Mutations in a helical minibinder against a DUF3168 domain-containing protein

The binder covers a patch of β-strands and flanking loops on the target, a DUF3168 domain-containing protein. The strands present a mixture of hydrophobic and polar side chains, while the loops add isoleucines, a proline and a tyrosine. All structures and outcomes here come from a structural model, so they are plausible predictions that no experiment has checked.

Target sequence: MISTISELLESHLYTIANQLNLQIVYKNIAATPNDEIYLKSNILPAITTCFDLDGESRIYKGVYQVSVVAPINTGKSRSQQIVESIIKHFQLNLELKKGTFSLYINSVPSAYPAITDKTTYTIPISMNYRADTI

Starting binder, 65 residues: SLADDEEMLELLQQMLDLLAGRIAALEAAGLGDSDEEIDARDLYRILKHQRDETQARIERYRRQQ

A model of the two together, with the target as the first chain:
């Protein structure tokens, strides 16, 4: 089920990333895109939110985080356009399905103030998800 | 909304607690310089930033009348 959650969320991210011509980095790996804006994808499952009352259904909750990472000298207009596109693409109540497995975006996606280091700034975007097997 | 931010705060705190535990386990196993610990610390830094901002949003919302 966690692999299905990852498949649904990251396939949906790939769609908008491809439209925007952006790379996605799925782990914090030393391979750095040279002087380009890129996206980071993190799925953060909550351990204590699964309800299995009779073994017939489970509810999976968590946070999906997409970070827009830009070179420090990049104008904020382009990165903000990307942020707005991602927020719209993952808007509240979006349903992603594979067979009988459904995943919902369960909050309005929220962008956070940029985190700056020497070479890049990062704008995190986070949203709650809920997924059901029934 | 306030309810959405309160749920996000709870989830972020759970994730931060899990990451802190994971980092401690990696250090105890002698893996403090591993790729796994580097990834966990970077994610912790970002999630802490988000948790702090979410808390500030909740406080601002509660001051509004």
């Amino acid at each position: 089920m966690i692999s299905t959650i990852s498949e649904l969320l990251e396939s949906h991210l790939y769609t908008i990333a491809n439209q925007l011509n952006l790379q996605i980095v799925y782990k914090n790996i030393a391979a750095t895109p040279n002087d380009e804006i890129y996206l980071k994808s993190n799925i953060l499952p909550a351990i204590t939110t699964c309800f299995d009352l009779d073994g017939e259904s489970r509810i999976y909750k968590g946070v999906y985080q997409v970070s827009v990472v830009a070179p420090i000298n990049t104008g904020k207009s382009r990165s903000q356009q990307i942020v707005e596109s991602i927020i719209k693409h993952f808007q509240l109540n979006l349903e992603l399905k594979k067979g009988t497995f459904s995943l919902y975006i369960n909050s309005v996606p929220s962008a956070y103030p940029a985190i700056t280091d020497k070479t890049t700034y990062t704008i995190p975007i986070s949203m709650n998800y809920r997924a059901d097997t029934i | 909304s306030l309810a959405d931010d309160e749920e996000m705060l709870e989830l972020l705190q759970q994730m931060l607690d899990l990451l802190a535990g994971r980092i401690a386990a990696l250090e105890a196993a002698g893996l403090g310089d591993s790729d796994e610990e580097i990834d966990a610390r970077d994610l912790y830094r970002i999630l802490k930033h988000q948790r702090d901002e979410t808390q500030a949003r909740i406080e601002r919302y509660r001051r509004q009348q």

Two binder helices form the interface. On helix 1, M8 and L11 rest against target V63, and M15 and L18 follow the target from L44 to I47. On helix 2, I46, H49 and Q50 meet a surface that includes target Q65, Y112, P113, I115 and P124. Each candidate is made from the best design so far and compared with it.

1. I46A and H49I, both on helix 2, together rank far worse than the start. In the starting design, I46 lies against target I115 and P124, while H49 touches P113 and I115 and hydrogen-bonds to the P113 backbone. The candidate cannot be placed reliably on the target, so its contacts are unknown. Lost hydrophobic bulk at 46 and a lost hydrogen bond at 49 are both plausible causes, but their effects cannot be separated. Neither mutation is kept.

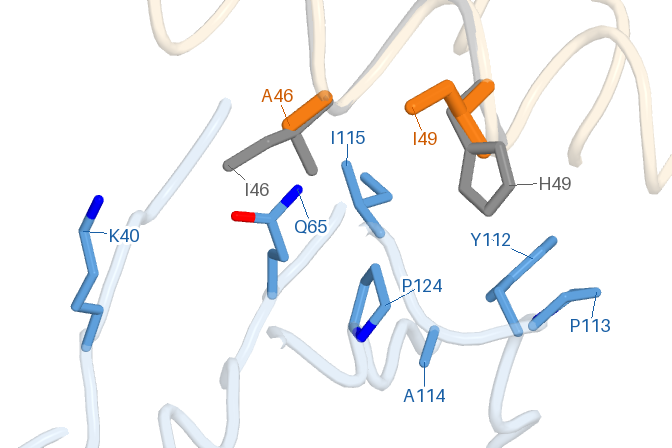
I46A and H49I are overlaid on the earlier design's pose near target P113, I115 and P124, with old side chains in gray, new ones in orange and target residues in blue. Each close-up shows one of several predicted models, with close polar atoms joined by dashes; only those that persist from model to model count as bonds in the text.

2. E53W, on helix 2, leaves the ranking about the same. Tryptophan leans on target Y112 and P113, as the glutamate does. The large ring finds no new partner, which may be why it adds nothing, and E53 stays.

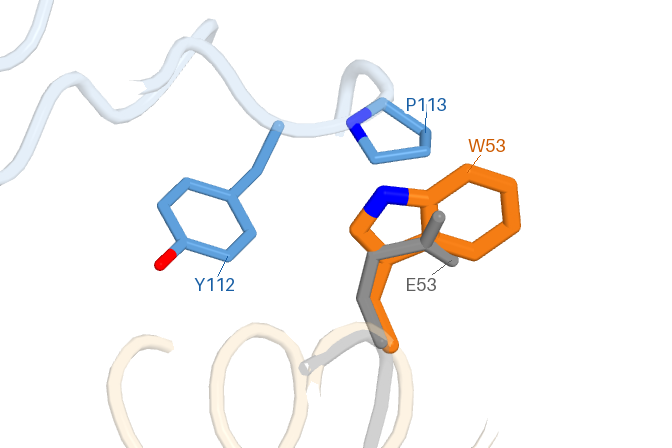
E53W is shown beside target Y112 and P113.

3. The predicted effect of L18I, on helix 1, is neutral. Both isomers touch target I47, suggesting that this hydrophobic contact is indifferent to where the side chain branches. L18 is retained.

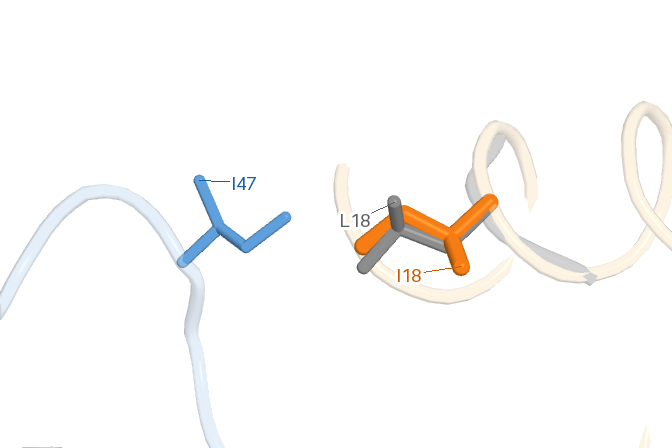
L18I is shown with target I47.

4. With D42E on helix 2, predicted binding is essentially unchanged. The longer acid preserves the salt bridge to target K40 and also reaches target N28, while binder R45 gains a salt bridge to target D117. These added contacts bring no evident benefit, and D42 stays.

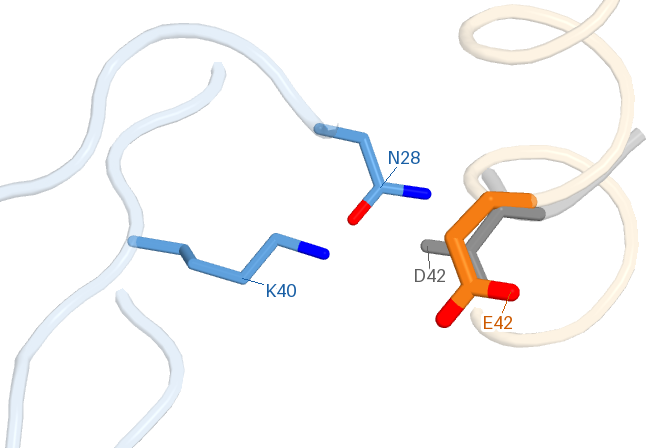
D42E appears with target N28 and K40.

5. M15Y, on helix 1, ranks about level with the start. Methionine covers target L44, P45 and A46, whereas tyrosine contacts L44 and P45. The site seems to have room for an aromatic ring without rewarding it, and the mutation is dropped.

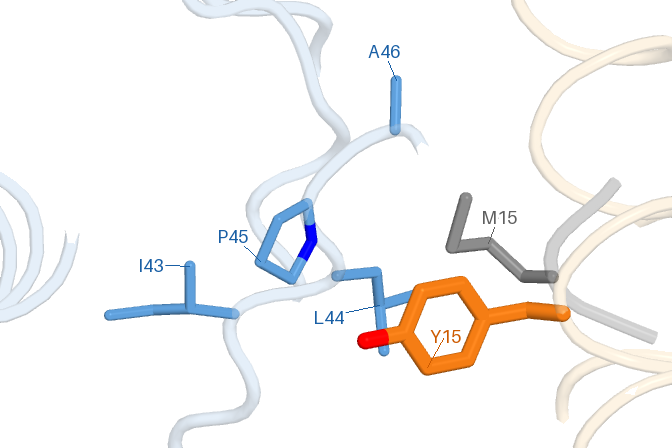
M15Y is shown alongside target L44, P45 and A46.

6. T54L, on helix 2, has a neutral predicted effect. Threonine hydrogen-bonds to target Y112, which leucine only grazes. That hydrogen bond therefore appears dispensable, although the design keeps T54.

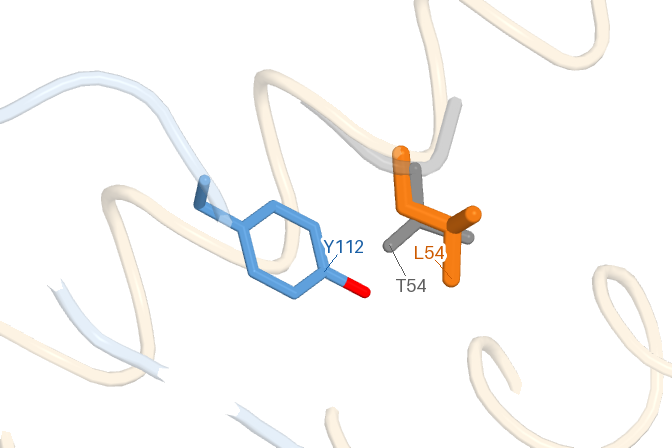
T54L is shown next to target Y112.

7. Q50R, on helix 2, makes predicted binding far weaker. Glutamine hydrogen-bonds to target Q65 and S126 while fitting against Y112 and P124. With arginine, the model finds no dependable binding arrangement. A longer, positively charged side chain may fit poorly among these neighbours, and the mutation is discarded.

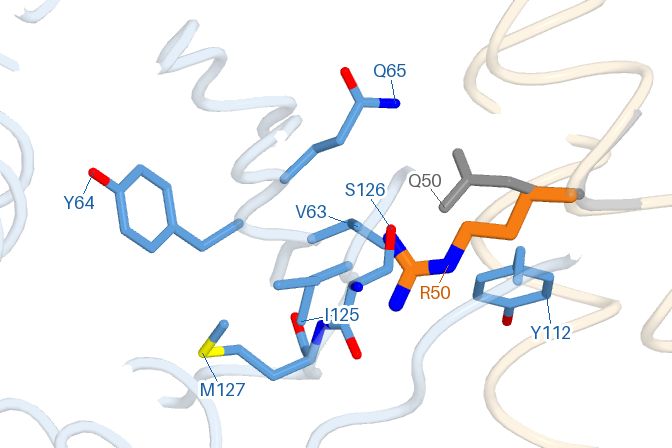
Q50R is overlaid on the earlier design's pose among target V63, Q65, Y112 and S126.

8. T54F ranks worse. Threonine's hydrogen bond to target Y112 is no longer possible, and the candidate's placement is too uncertain to assign new contacts. Because leucine gives up the same bond without penalty, the bulk or rigidity of the ring is the likelier problem. T54 remains.

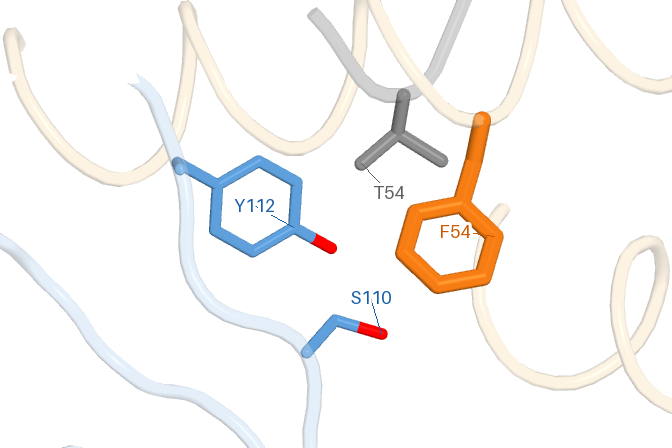
T54F appears with target S110 and Y112.

9. L47T, on helix 2, ranks better. Leucine makes a hydrophobic contact with target L44, whereas threonine hydrogen-bonds to target Q65 on the strand surface. Elsewhere, binder L11 gains contact with target G62, and binder Q50 now rests against target Q65. A small hydroxyl-bearing residue probably suits this polar neighbour and may let the helices settle more closely. This candidate becomes the best design so far.

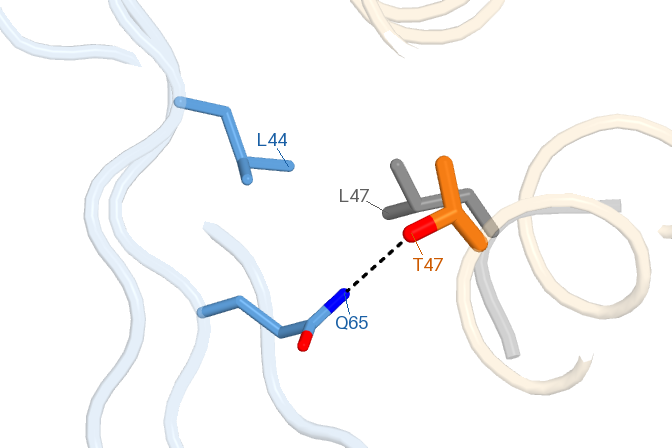
L47T is shown with target L44 and Q65.

10. Combining L12V on helix 1 with I46L on helix 2 produces no appreciable change in rank. Position 12 only brushes the target with either residue. At 46, leucine keeps the contact with target P124 but trades I115 for Q65. Binder R57 gains a hydrogen bond to target Y112, while binder D42 loses its salt bridge and Q50 loses some packing. The gains and losses may offset each other, and neither mutation is carried forward.

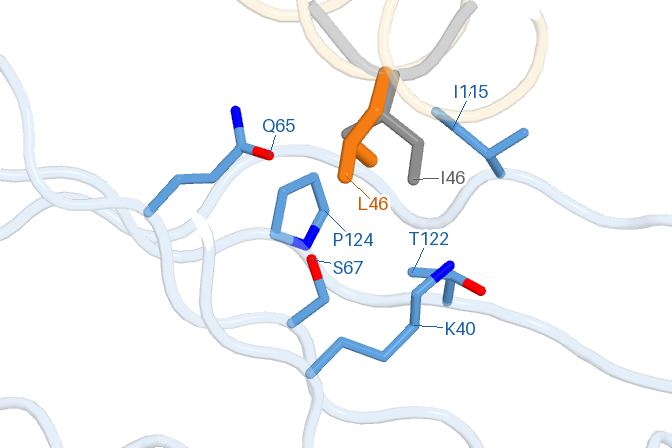
I46L is shown among target K40, Q65, I115 and P124.

11. H49V and Q50E, both on helix 2, together have a large positive predicted effect. Valine gives up histidine's backbone hydrogen bond but still sits against target P113 and I115, and binder R45 also comes to lie on I115. Glutamate retains glutamine's hydrogen bonds to target Q65 and S126, along with its packing against Q65, Y112 and P124. Such similar contacts do not explain the size of the gain. Valine may better match the nonpolar loop residues, or glutamate may accept stronger hydrogen bonds, but neither can be credited alone. Both join L47T in the best design so far.

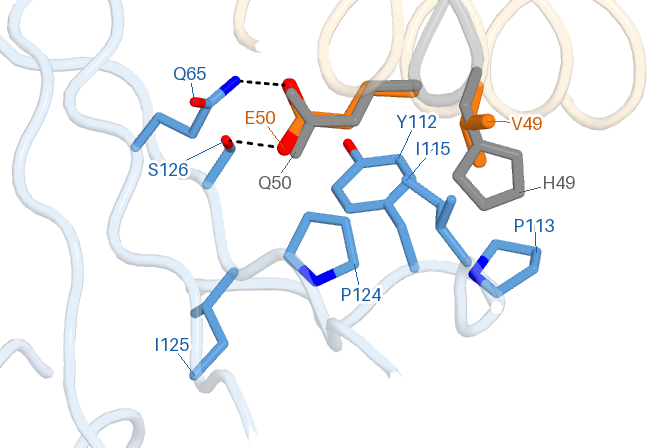
H49V and Q50E are shown with target Q65, Y112, P113, I115 and S126.

12. Predicted binding is stronger with M15N. In the best design so far, methionine contacts only target L44. Asparagine keeps that contact and adds a hydrogen bond to the backbone of target P45, while binder L12 settles against target V63. Since tyrosine makes no difference here in an earlier background, the benefit probably comes from a short polar group positioned to reach the backbone. N15 is carried forward.

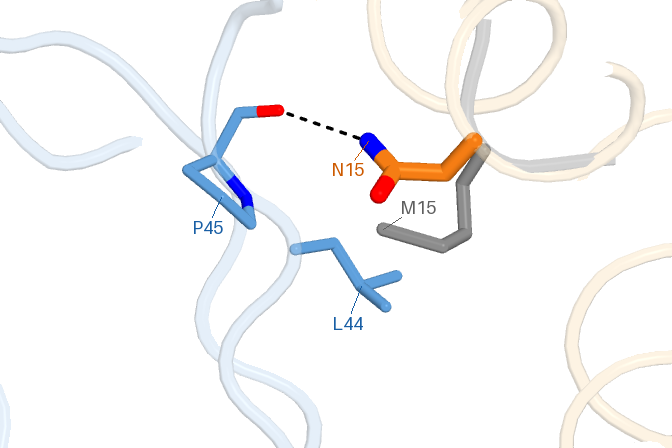
M15N appears beside target L44 and P45.

13. The candidate with L11Y on helix 1 and R45V on helix 2 ranks far worse. L11 nestles against target A46, G62 and V63, and R45 lies along target I115 while forming a salt bridge with D117. No trustworthy pose emerges after the change. Tyrosine may crowd the leucine's site, and valine cannot form the salt bridge, so either or both could be responsible. L11 and R45 stay.

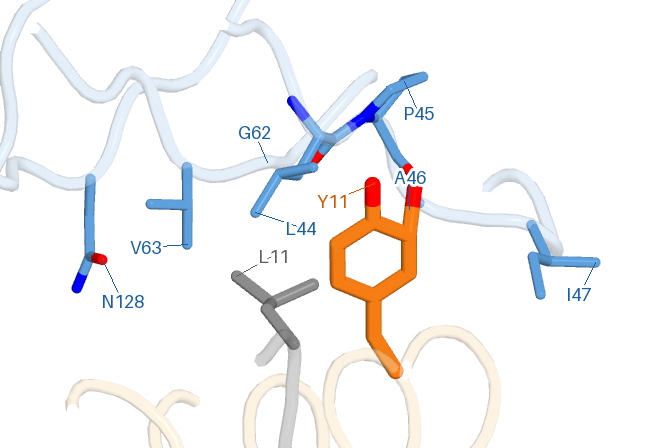
L11Y is shown among target A46, I47, G62 and V63.

14. The predicted effect of E50M is negative. Methionine touches target Q65, Y112, P124 and S126, but the hydrogen bonds to Q65 and S126 disappear, and binder V49 loses contact with target P113. Filling the space seems insufficient at a site that offers polar partners. E50 is retained.

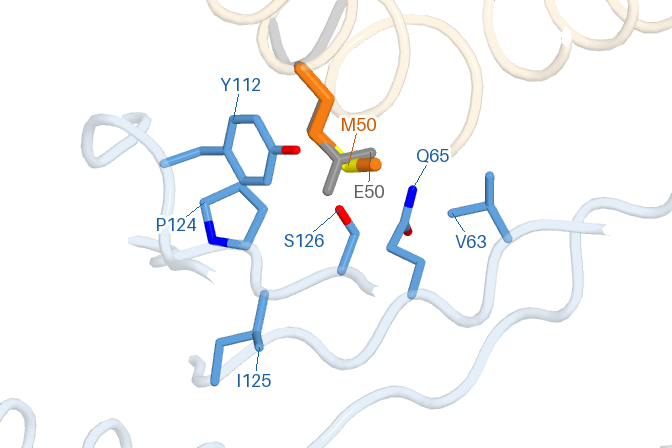
E50M is shown with target Q65, Y112, P124 and S126.

15. L12M and L18R, both on helix 1, leave predicted binding about where it is. The leucines rest on target V63 and I47 respectively, whereas their replacements make only glancing contacts. Binder M8 shifts from target V63 to N128, binder T54 hydrogen-bonds to target Y112, and binder R45 and V49 each lose some packing against the target loop. The unchanged rank suggests that positions 12 and 18 are fairly tolerant. Neither mutation is kept.

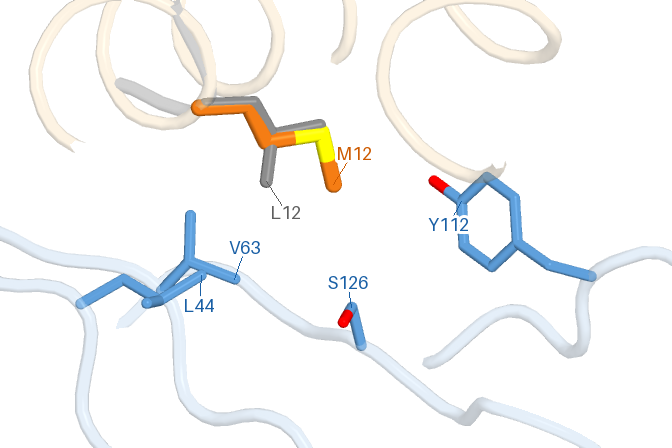
L12M appears with target L44, V63, Y112 and S126.

16. D39E, on helix 2, ranks about the same. Aspartate touches target N28 and hydrogen-bonds to its backbone, while glutamate lies against the adjacent K27 instead. The exact contact with this loop seems to matter little, and D39 stays.

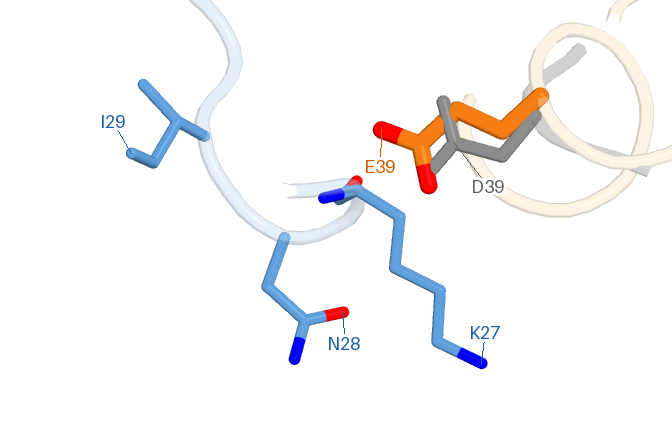
D39E is shown beside target K27, N28 and I29.

The best design overall is candidate 12, which carries M15N, L47T, H49V and Q50E. It ranks far better than the start, and its interface is modelled with confidence.

Final binder: SLADDEEMLELLQQNLDLLAGRIAALEAAGLGDSDEEIDARDLYRITKVERDETQARIERYRRQQ

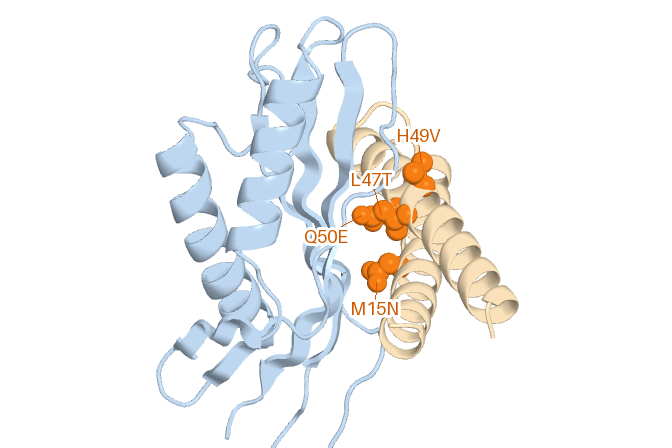
The whole final complex is shown with the target in pale blue, the binder in pale orange and the side chains of M15N, L47T, H49V and Q50E as orange spheres.

Against this target, the predictions favor well-placed polar groups surrounded by compact hydrophobic side chains. Binder position 50 prefers a hydrogen-bonding partner for target Q65 and S126, with glutamate ranking above methionine. Threonine at binder position 47 also engages Q65, and asparagine at 15 reaches the target P45 backbone. Around them, binder M8 and L11 cover target V63, and binder I46 and V49 cover the patch formed by target P113, I115 and P124. The advantage of V49 and E50 over the starting residues is seen only as a pair.

Binder positions 12, 18, 39, 42 and 53 accept the substitutions tried without gaining from them. The predictions argue against arginine or methionine at 50 and phenylalanine at 54, and against the pairs I46A with H49I and L11Y with R45V. Larger side chains bring no predicted gain in this series, whereas short polar residues are favored where the target offers a hydrogen bond within reach.